# Reworking a minibinder against the phage protein H0018

The target is H0018 of Bacteriophage VT1-Sakai, from an uncultured Caudovirales phage; the sequence shown may be one domain of it.

Target sequence: MTTYTNTSYVAKDVGASPSTLMTVAGATTAAITSLVVANTTVAAITTDVYFTRSAVDYYIVKGADVPIGGALEVMQGSRIVLIAADVLKVATNASSSADVIVSVLNAS

Starting binder sequence: SLEREFLRIIAEEVQKLMGELRQKLADGNPVKAENAAKAMRALAAILEKAENMTPEQQKIFEEAKRSIAEYEASQ

Co-folded model of the target and the binder:
């Protein structure tokens, strides 16, 4: 029997060192339903959002602008499907500059 | 339902992965071709268990099974 759940993950104070938002568990498939990068600084920043599958990085956005006082909805209706062992990551161009939330629909 | 929404997303992703597999093989990129095939196998397993696929989703599933089989025979 397949179980379907909605789950969210968060990363606080994301900076230039990539933060892991989630690692997909064994026997699980995750469809990303939303991913928001919120700029917590007083200047515009850029963000990279990507996943690693078997040592290859697949970018969802790279160098995307997040304006001062704003947030970026990365998915914008697109759907990215992650499989077991995929690692979803985020970084920005400035230390401690963004808070990030990702929502996923899991099948396990 | 969550199942219906998930199956729609998965079937669309399988179609994209079939194209990616063909493209990466044509490009001579075995690492990315294998990653596409790996993802296709995982998603096809989900579709195989599904009881409520639309005719279009069933067609995508059958095409994916053929693509995987052809790829694995070539390895």

Every structure here, and every gain, loss or lack of change, is a computational estimate, not a measurement.

## Trial 1: leucine in place of Ala39

Is the binder predicted to bind the target better with leucine in place of Ala39? This small residue sits mid-way along the binder's second helix and packs against the target's Ile83.

No, much worse, so the starting design remains the running best. Leu39 still touches Ile83, but nearby Asn35 loses its hydrogen bond to the backbone of the target's Arg53, along with its packing there. The extra bulk probably disturbs a close fit.

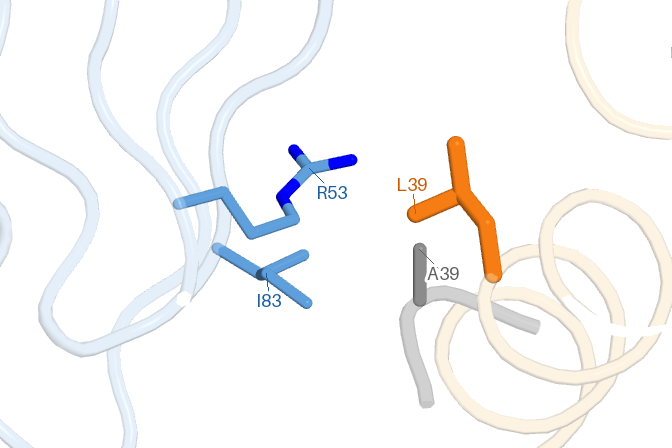
Leucine in place of Ala39, with the old side chain gray, the new one orange and the target's Arg53 and Ile83 in blue. Dashes in these pictures mark polar contacts in a single prediction; the text counts only contacts that most of the models share.

## Trial 2: isoleucine in place of Leu43

What is the predicted effect on binding, of isoleucine in place of Leu43? The old residue, further along the second helix, packs on the target's Val81.

Positive: the variant is predicted to be better and becomes the running best. Oddly, Ile43 makes only light contact with Thr29 and Val81. Elsewhere, the binder's Glu3 gains a hydrogen bond to the target's Tyr4, Ile46 moves its packing from Thr29 to Ala107, and Phe6 lets go of Asn106. These mixed shifts don't clearly explain the gain.

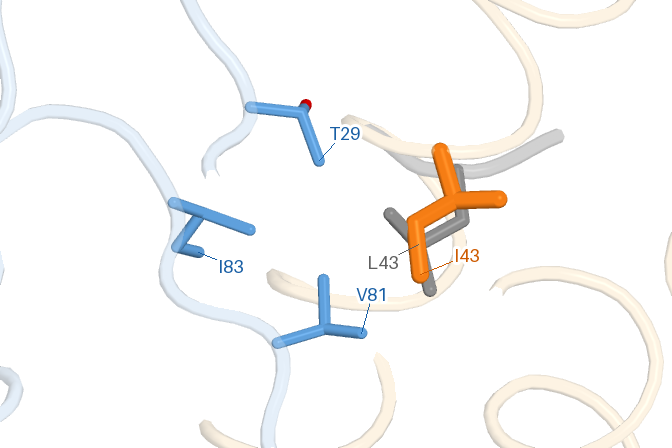
Isoleucine in place of Leu43, near the target's Thr29, Val81 and Ile83.

## Trial 3: leucine in place of Lys32, methionine in place of Ile46

State whether this pair is predicted to be favourable or unfavourable for binding. Lys32, near the start of the second helix, only grazes the target's Val56 and Tyr58. Ile46, near the helix's other end, packs on Ala107 and Ser108.

Favourable: the prediction improves, and both substitutions are carried forward. Leu32 now packs on Val56, while Met46 reaches Thr29 and Ala107. Glu3 loses its hydrogen bond to Tyr4. A greasy side chain plausibly suits Val56 better than a charged one, though the trial can't divide the credit between the two substitutions.

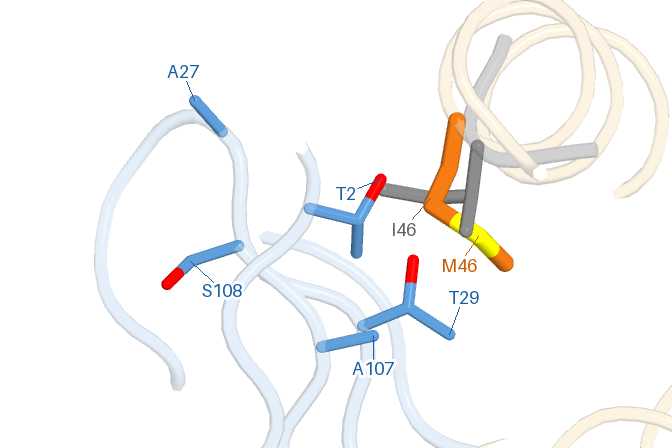
Methionine in place of Ile46, with the target's Thr2, Ala27, Thr29, Ala107 and Ser108.

## Trial 4: serine in place of Phe6, tyrosine in place of Glu13

Is this variant predicted to be worse at binding the target than the running best? Both positions lie on the first helix. Phe6 packs on the target's Tyr4, Thr29, Leu105 and Ala107; Glu13 packs on Val81.

Yes, far worse, and the running best stands. The model can't place this variant reliably, so its new contacts can't be read. Small, polar serine probably can't replace the broad greasy contact of phenylalanine, but the tyrosine may share the blame.

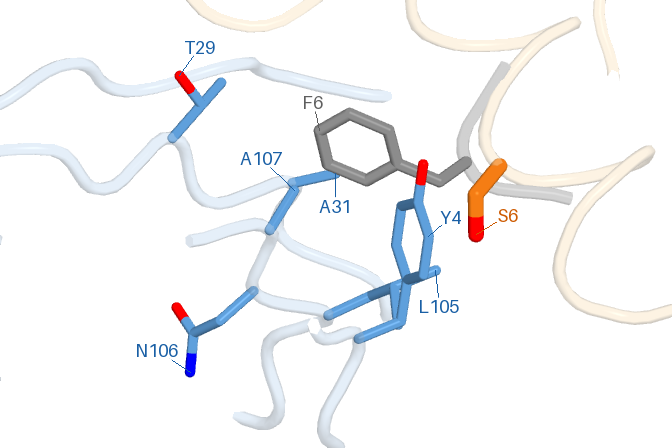
Serine in place of Phe6, laid onto the earlier design's pose, with the target's Tyr4, Thr29, Ala31, Leu105, Asn106 and Ala107.

## Trial 5: leucine in place of Glu13, valine in place of Ala39

Tell me if this pair is predicted to compromise binding. In the running best, Glu13 packs on the target's Val81 and Ala39 on Ile83.

Yes, binding is badly compromised in the prediction, and neither substitution is kept. Leu13 still packs on Val81, but Val39 only brushes Arg53 and Ile83. Asn35 again loses its hold on Arg53, and Leu32 loses Val56. New contacts from Leu2 to Thr5, from Phe6 to Ala31 and from Glu12 to Arg79, the last a salt bridge, don't make up for this. Added bulk at position 39 is a likely contributor, given the similar loss around Asn35 with leucine there.

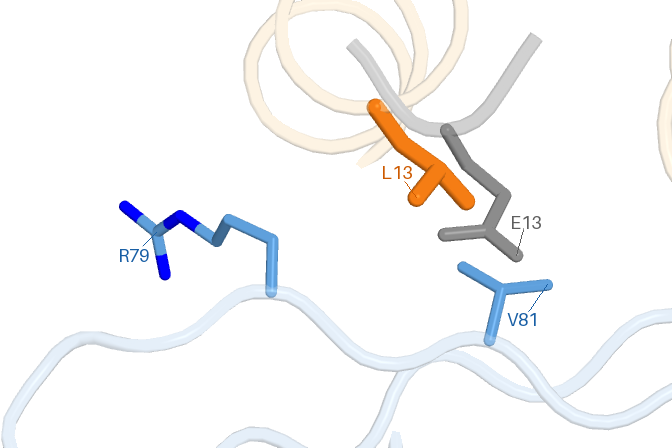
Leucine in place of Glu13, near the target's Arg79 and Val81.

## Trial 6: arginine in place of Ile10

Would arginine in place of Ile10 be expected to strengthen how the binder grips the target? Ile10, on the first helix, packs on the target's Val81.

No, it is predicted to weaken the grip greatly, and Ile10 stays. No dependable placement emerges for the variant. The likely trouble is a long, charged side chain where a greasy one had met valine.

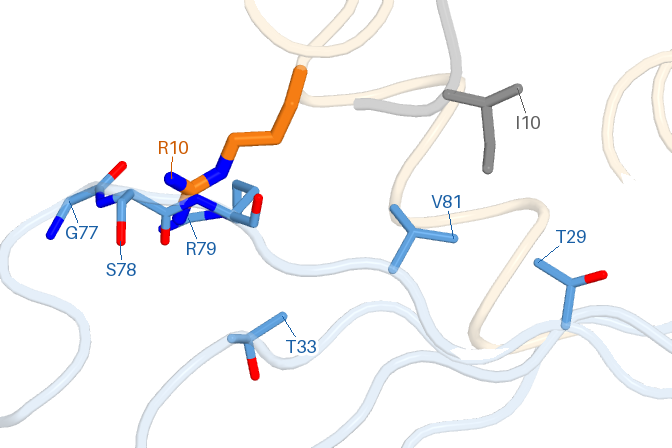
Arginine in place of Ile10, laid onto the earlier design's pose, with the target's Thr29, Thr33, Gly77, Ser78, Arg79 and Val81.

## Trial 7: tryptophan in place of Ile9, methionine in place of Val31

Does the binder bind the target better, by prediction, with these two substitutions? Ile9, on the first helix, packs on the target's Ala31 and Arg79. Val31, at the start of the second, lightly touches Val56.

No, worse, and the running best is unchanged. Yet the contacts grow: Trp9 packs on Ala31, Thr33, Arg79 and Leu105, Met31 packs on Val56, and Glu3 regains its hydrogen bond to Tyr4. Only Glu5's packing on Leu105 is lost. Trp9 may crowd Glu5 out, but the contacts alone don't account for the result.

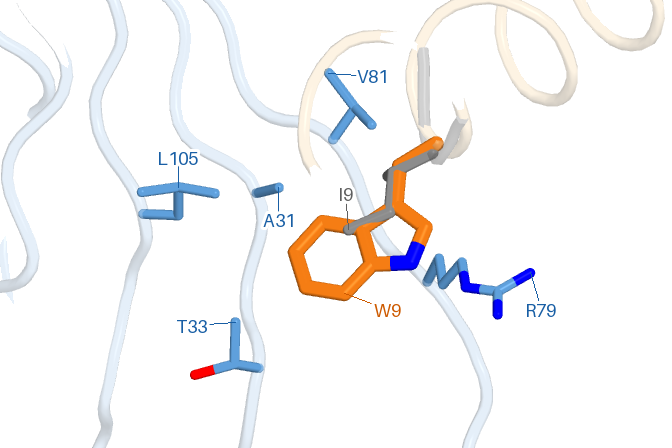
Tryptophan in place of Ile9, with the target's Ala31, Thr33, Arg79, Val81 and Leu105.

## Trial 8: glutamine in place of Glu5 and of Glu13

What is the predicted effect on binding, of glutamine at both positions? Each keeps roughly its size but loses its negative charge. On the first helix, Glu5 packs on the target's Leu105 and Glu13 on Val81.

Negative: the variant is predicted to be worse, and both glutamates stay. The glutamines touch the same target residues as before. Glu3 gains a hydrogen bond to Tyr4 and Glu12 a salt bridge with Arg79, while Met46 loses Thr29. Nothing in these contacts explains the decline.

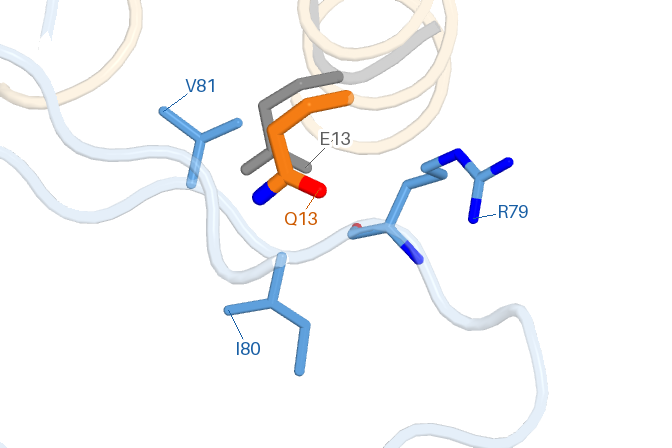
Glutamine in place of Glu13, near the target's Arg79, Ile80 and Val81.

## Trial 9: methionine in place of Phe6, leucine in place of Ala64

State whether this pair is predicted to be favourable or unfavourable for binding. Phe6 packs on the target's Tyr4, Thr29, Leu105 and Ala107. Ala64, on the third helix, has no steady contact with the target.

Favourable: the prediction improves, and both substitutions join the running best. Met6 keeps all of Phe6's partners and adds Ala30 and Ala31, and Leu2 gains Thr5, though Met46 loses Thr29. Leu64 still makes no steady target contact. Methionine's flexible, greasy chain may follow this surface well, but any help from Leu64 can't be ruled out.

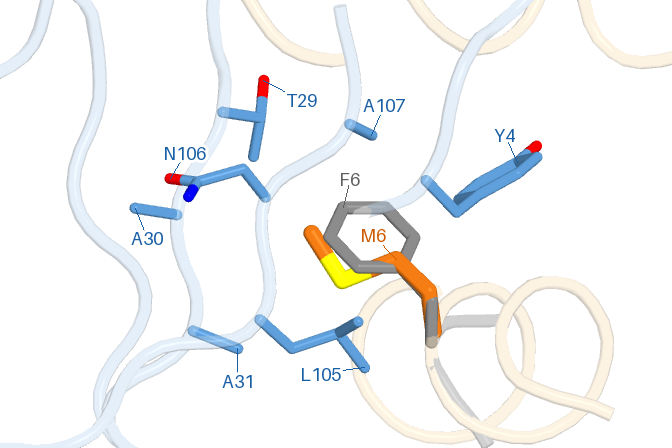
Methionine in place of Phe6, with the target's Tyr4, Thr29, Ala30, Ala31, Leu105, Asn106 and Ala107.

## Trial 10: phenylalanine in place of Glu5, valine in place of Ile9

Is this variant predicted to be worse at binding the target than the running best? Glu5 packs on the target's Leu105, and Ile9 on Ala31 and Arg79.

No, it is predicted to be about equivalent, so it isn't carried forward. Phe5 packs on Thr33, Arg79 and Leu105, while the shorter Val9 keeps Arg79 but loses Ala31. Leu2 also loses Thr5. Gains at one position may offset losses at the other.

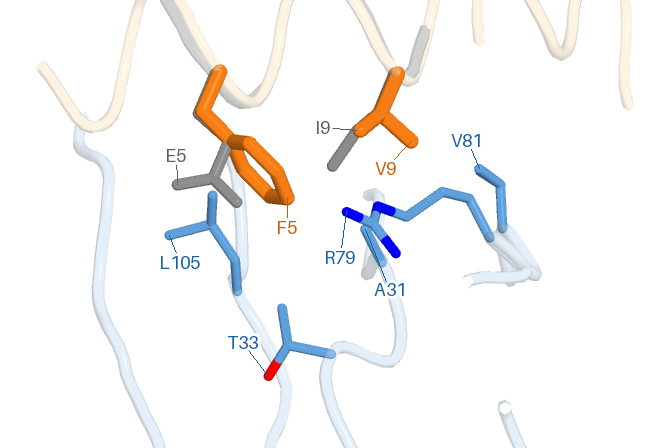
Phenylalanine in place of Glu5 and valine in place of Ile9, with the target's Ala31, Thr33, Arg79, Val81 and Leu105.

## Trial 11: lysine in place of Leu7

Tell me if lysine in place of Leu7 is predicted to compromise binding. Leu7 is on the first helix but has no steady contact with the target.

Yes, severely, and Leu7 is retained. The variant has no trustworthy modelled position on the target. Leu7 perhaps helps hold the binder's own helices together, a role a charged lysine would fill poorly.

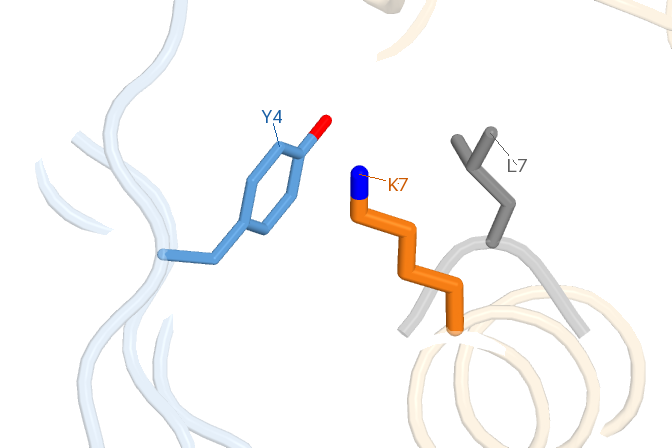
Lysine in place of Leu7, laid onto the earlier design's pose, with the target's Tyr4.

## Trial 12: arginine in place of Glu3, phenylalanine in place of Lys49

Would this pair be expected to strengthen how the binder grips the target? Glu3, near the start of the first helix, packs on the target's Tyr4. Lys49, at the end of the second, lightly meets Thr2 and Ser108.

No, the grip is predicted to weaken greatly, and the running best is kept. With no reliable placement, the new contacts are unknown. One substitution reverses a charge and the other replaces a charge with an aromatic ring; the trial can't say which does the harm.

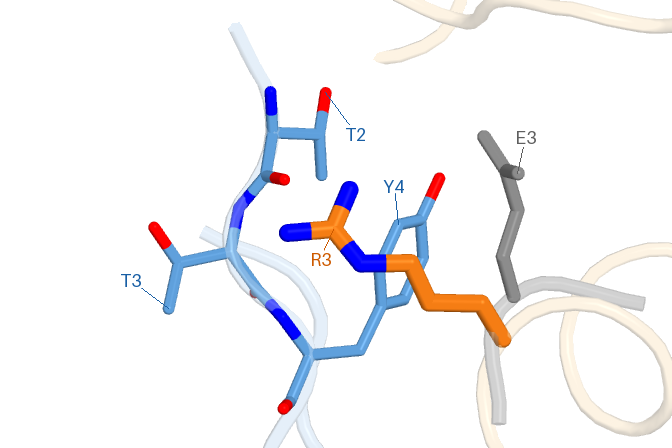
Arginine in place of Glu3, laid onto the earlier design's pose, with the target's Thr2, Thr3 and Tyr4.

## Trial 13: serine in place of Ala39

Does the binder bind the target better, by prediction, with serine in place of Ala39? Alanine here packs on the target's Ile83, and serine is only slightly larger but polar.

No, worse, and Ala39 remains. Ser39 forms a hydrogen bond to Arg53 but gives up its packing on Ile83, and Leu32 loses Val56. The new polar contact probably doesn't repay the lost greasy ones.

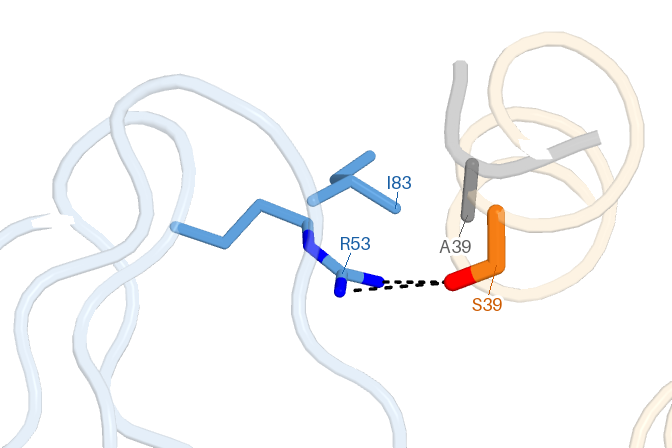
Serine in place of Ala39, near the target's Arg53 and Ile83.

## Trial 14: valine in place of Ala39, leucine in place of Ala42

What is the predicted effect on binding, of enlarging both alanines? They sit on the second helix, and both pack on the target's Ile83.

Negative, and strongly so; both alanines stay. The computed pose is too uncertain to read contacts from. Two larger side chains probably overfill the space near Ile83, though their effects can't be separated.

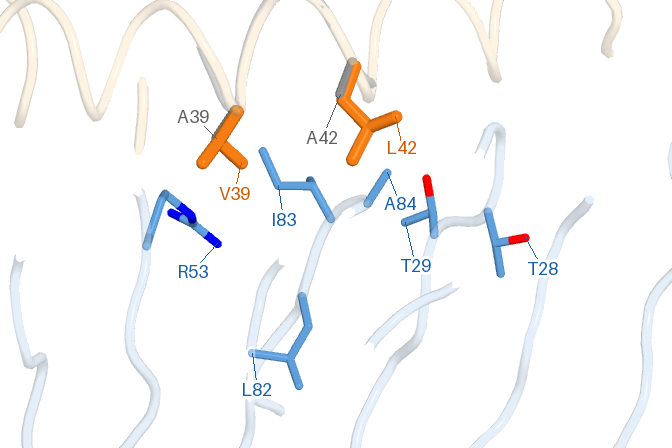
Valine in place of Ala39 and leucine in place of Ala42, laid onto the earlier design's pose, with the target's Thr28, Thr29, Arg53, Leu82, Ile83 and Ala84.

## Trial 15: alanine in place of Lys38, asparagine in place of Ala50

State whether this pair is predicted to be favourable or unfavourable for binding. Lys38, on the second helix, makes a hydrogen bond to the target's Ser54 and packs on Ile83. Ala50, in the loop that follows, lightly touches Thr2 and Tyr4.

Unfavourable: the variant is predicted to be worse and is set aside. Asn50 gains a hydrogen bond to Tyr4, but Ala38 has only slight contact with Ile83 and none with Ser54. Alanine is too short to do lysine's double job, which likely costs more than Asn50 brings.

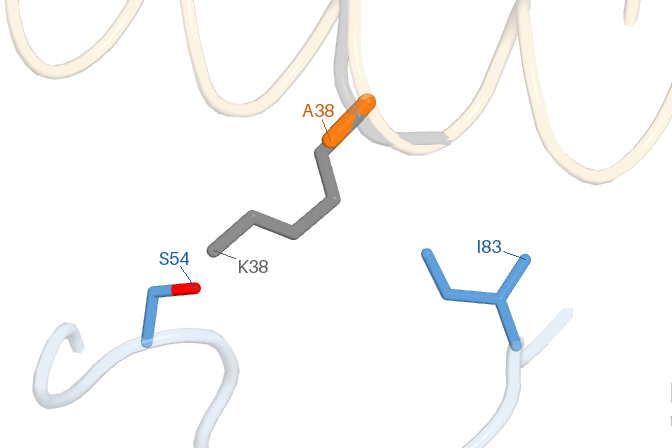
Alanine in place of Lys38, near the target's Ser54 and Ile83.

## Trial 16: tryptophan in place of Ile43

Is this variant predicted to be worse at binding the target than the running best? Ile43 makes only light contact with the target's Val81.

Yes, far worse, and Ile43 stays. Trp43 itself gains plenty: a hydrogen bond to Thr29 and packing on Thr29, Val81 and Ile83. Around it, however, Lys38 loses Ile83, Leu2 loses Thr5, and Met6 swaps Ala30 for Asn106. The large ring system probably displaces its neighbours.

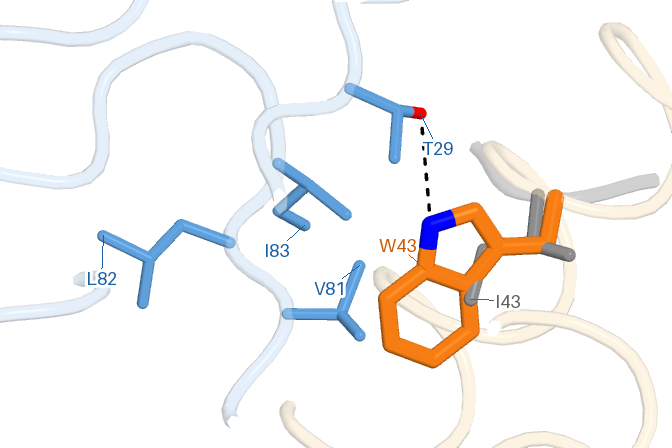
Tryptophan in place of Ile43, with the target's Thr29, Val81, Leu82 and Ile83.

## Trial 17: phenylalanine in place of Glu3

Tell me if phenylalanine in place of Glu3 is predicted to compromise binding. Glu3 packs on the target's Tyr4.

Yes, heavily, and the glutamate is kept. An aromatic partner for Tyr4 might sound attractive, but the model finds no settled pose for it. With no contacts to compare, the cause stays open.

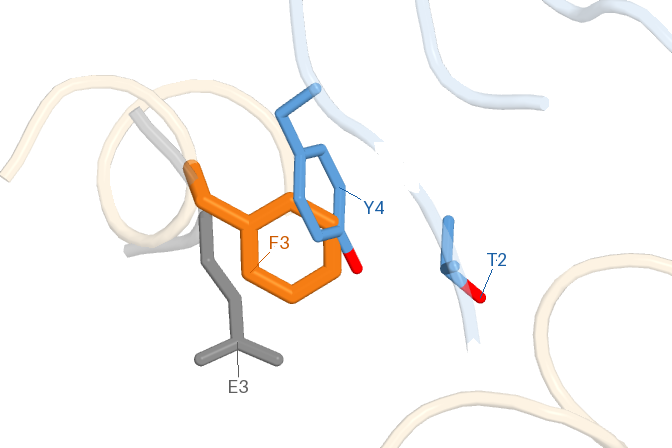
Phenylalanine in place of Glu3, laid onto the earlier design's pose, with the target's Thr2 and Tyr4.

## Trial 18: proline in place of Ile10 and of Lys38

Would prolines at these two positions be expected to strengthen how the binder grips the target? Ile10 packs on the target's Val81; Lys38 makes a hydrogen bond to Ser54 and packs on Ile83.

No, the grip is predicted to weaken greatly, and the running best stands. The variant can't be placed with confidence. Proline tends to break helices, and here it interrupts two of them while also removing two useful side chains.

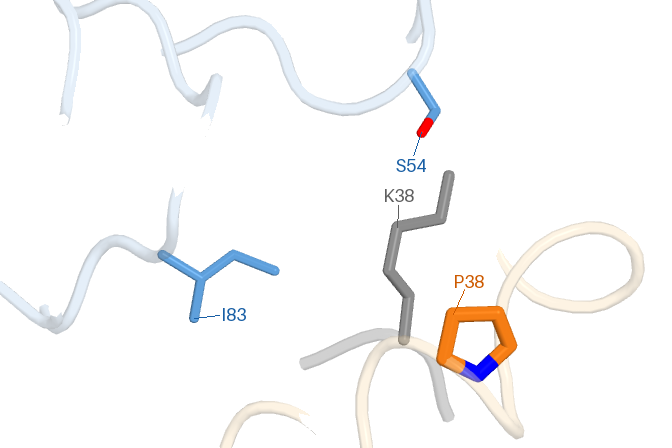
Proline in place of Lys38, laid onto the earlier design's pose, with the target's Ser54 and Ile83.

## The overall best

The best design is the one reached in Trial 9, with Met6, Leu32, Ile43, Met46 and Leu64. It is predicted to bind far better than the starting design.

Final binder sequence: SLEREMLRIIAEEVQKLMGELRQKLADGNPVLAENAAKAMRAIAAMLEKAENMTPEQQKIFEELKRSIAEYEASQ

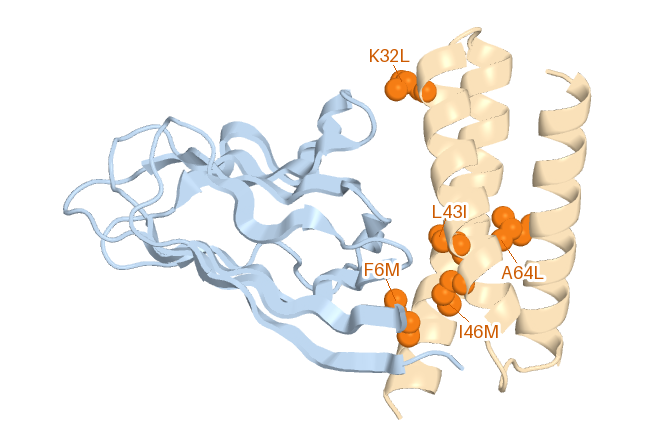
The whole final complex, with the target in pale blue, the binder in pale orange and the side chains that differ from the start as orange spheres.

## What this target wants from a binder

The predictions favor two helices that lay mostly greasy side chains on the target, with a few well-placed polar ones. On the first helix, position 6 favors a long, greasy side chain that reaches Tyr4, Thr29, Leu105 and the nearby alanines; methionine looks better than phenylalanine, with the caveat that it arrived alongside Leu64. Position 10 favors isoleucine against Val81, and charge or proline there is best avoided. Glutamate at position 3 is worth keeping: both replacements fare far worse, although one came with a second substitution. Leu7 matters too, despite having no steady target contact.

On the second helix, position 39 favors alanine. Leucine and serine each fail there on their own, and valine fails in both pairs that include it. Ala42 probably needs to stay small as well. Position 43 favors isoleucine over leucine and has no room for tryptophan. Lys38 appears valuable for joining a polar contact at Ser54 to a greasy one at Ile83, and Asn35 holds Arg53 and Tyr58 through hydrogen bonds. Leucine at 32, facing Val56, and methionine at 46, near Ala107, look favourable as a pair.

The broader lesson is that more contact is not always better. Trp9 and Trp43 both touch more of the target, yet their variants are predicted to be worse. The predictions favor side chains that fit without disturbing their neighbours.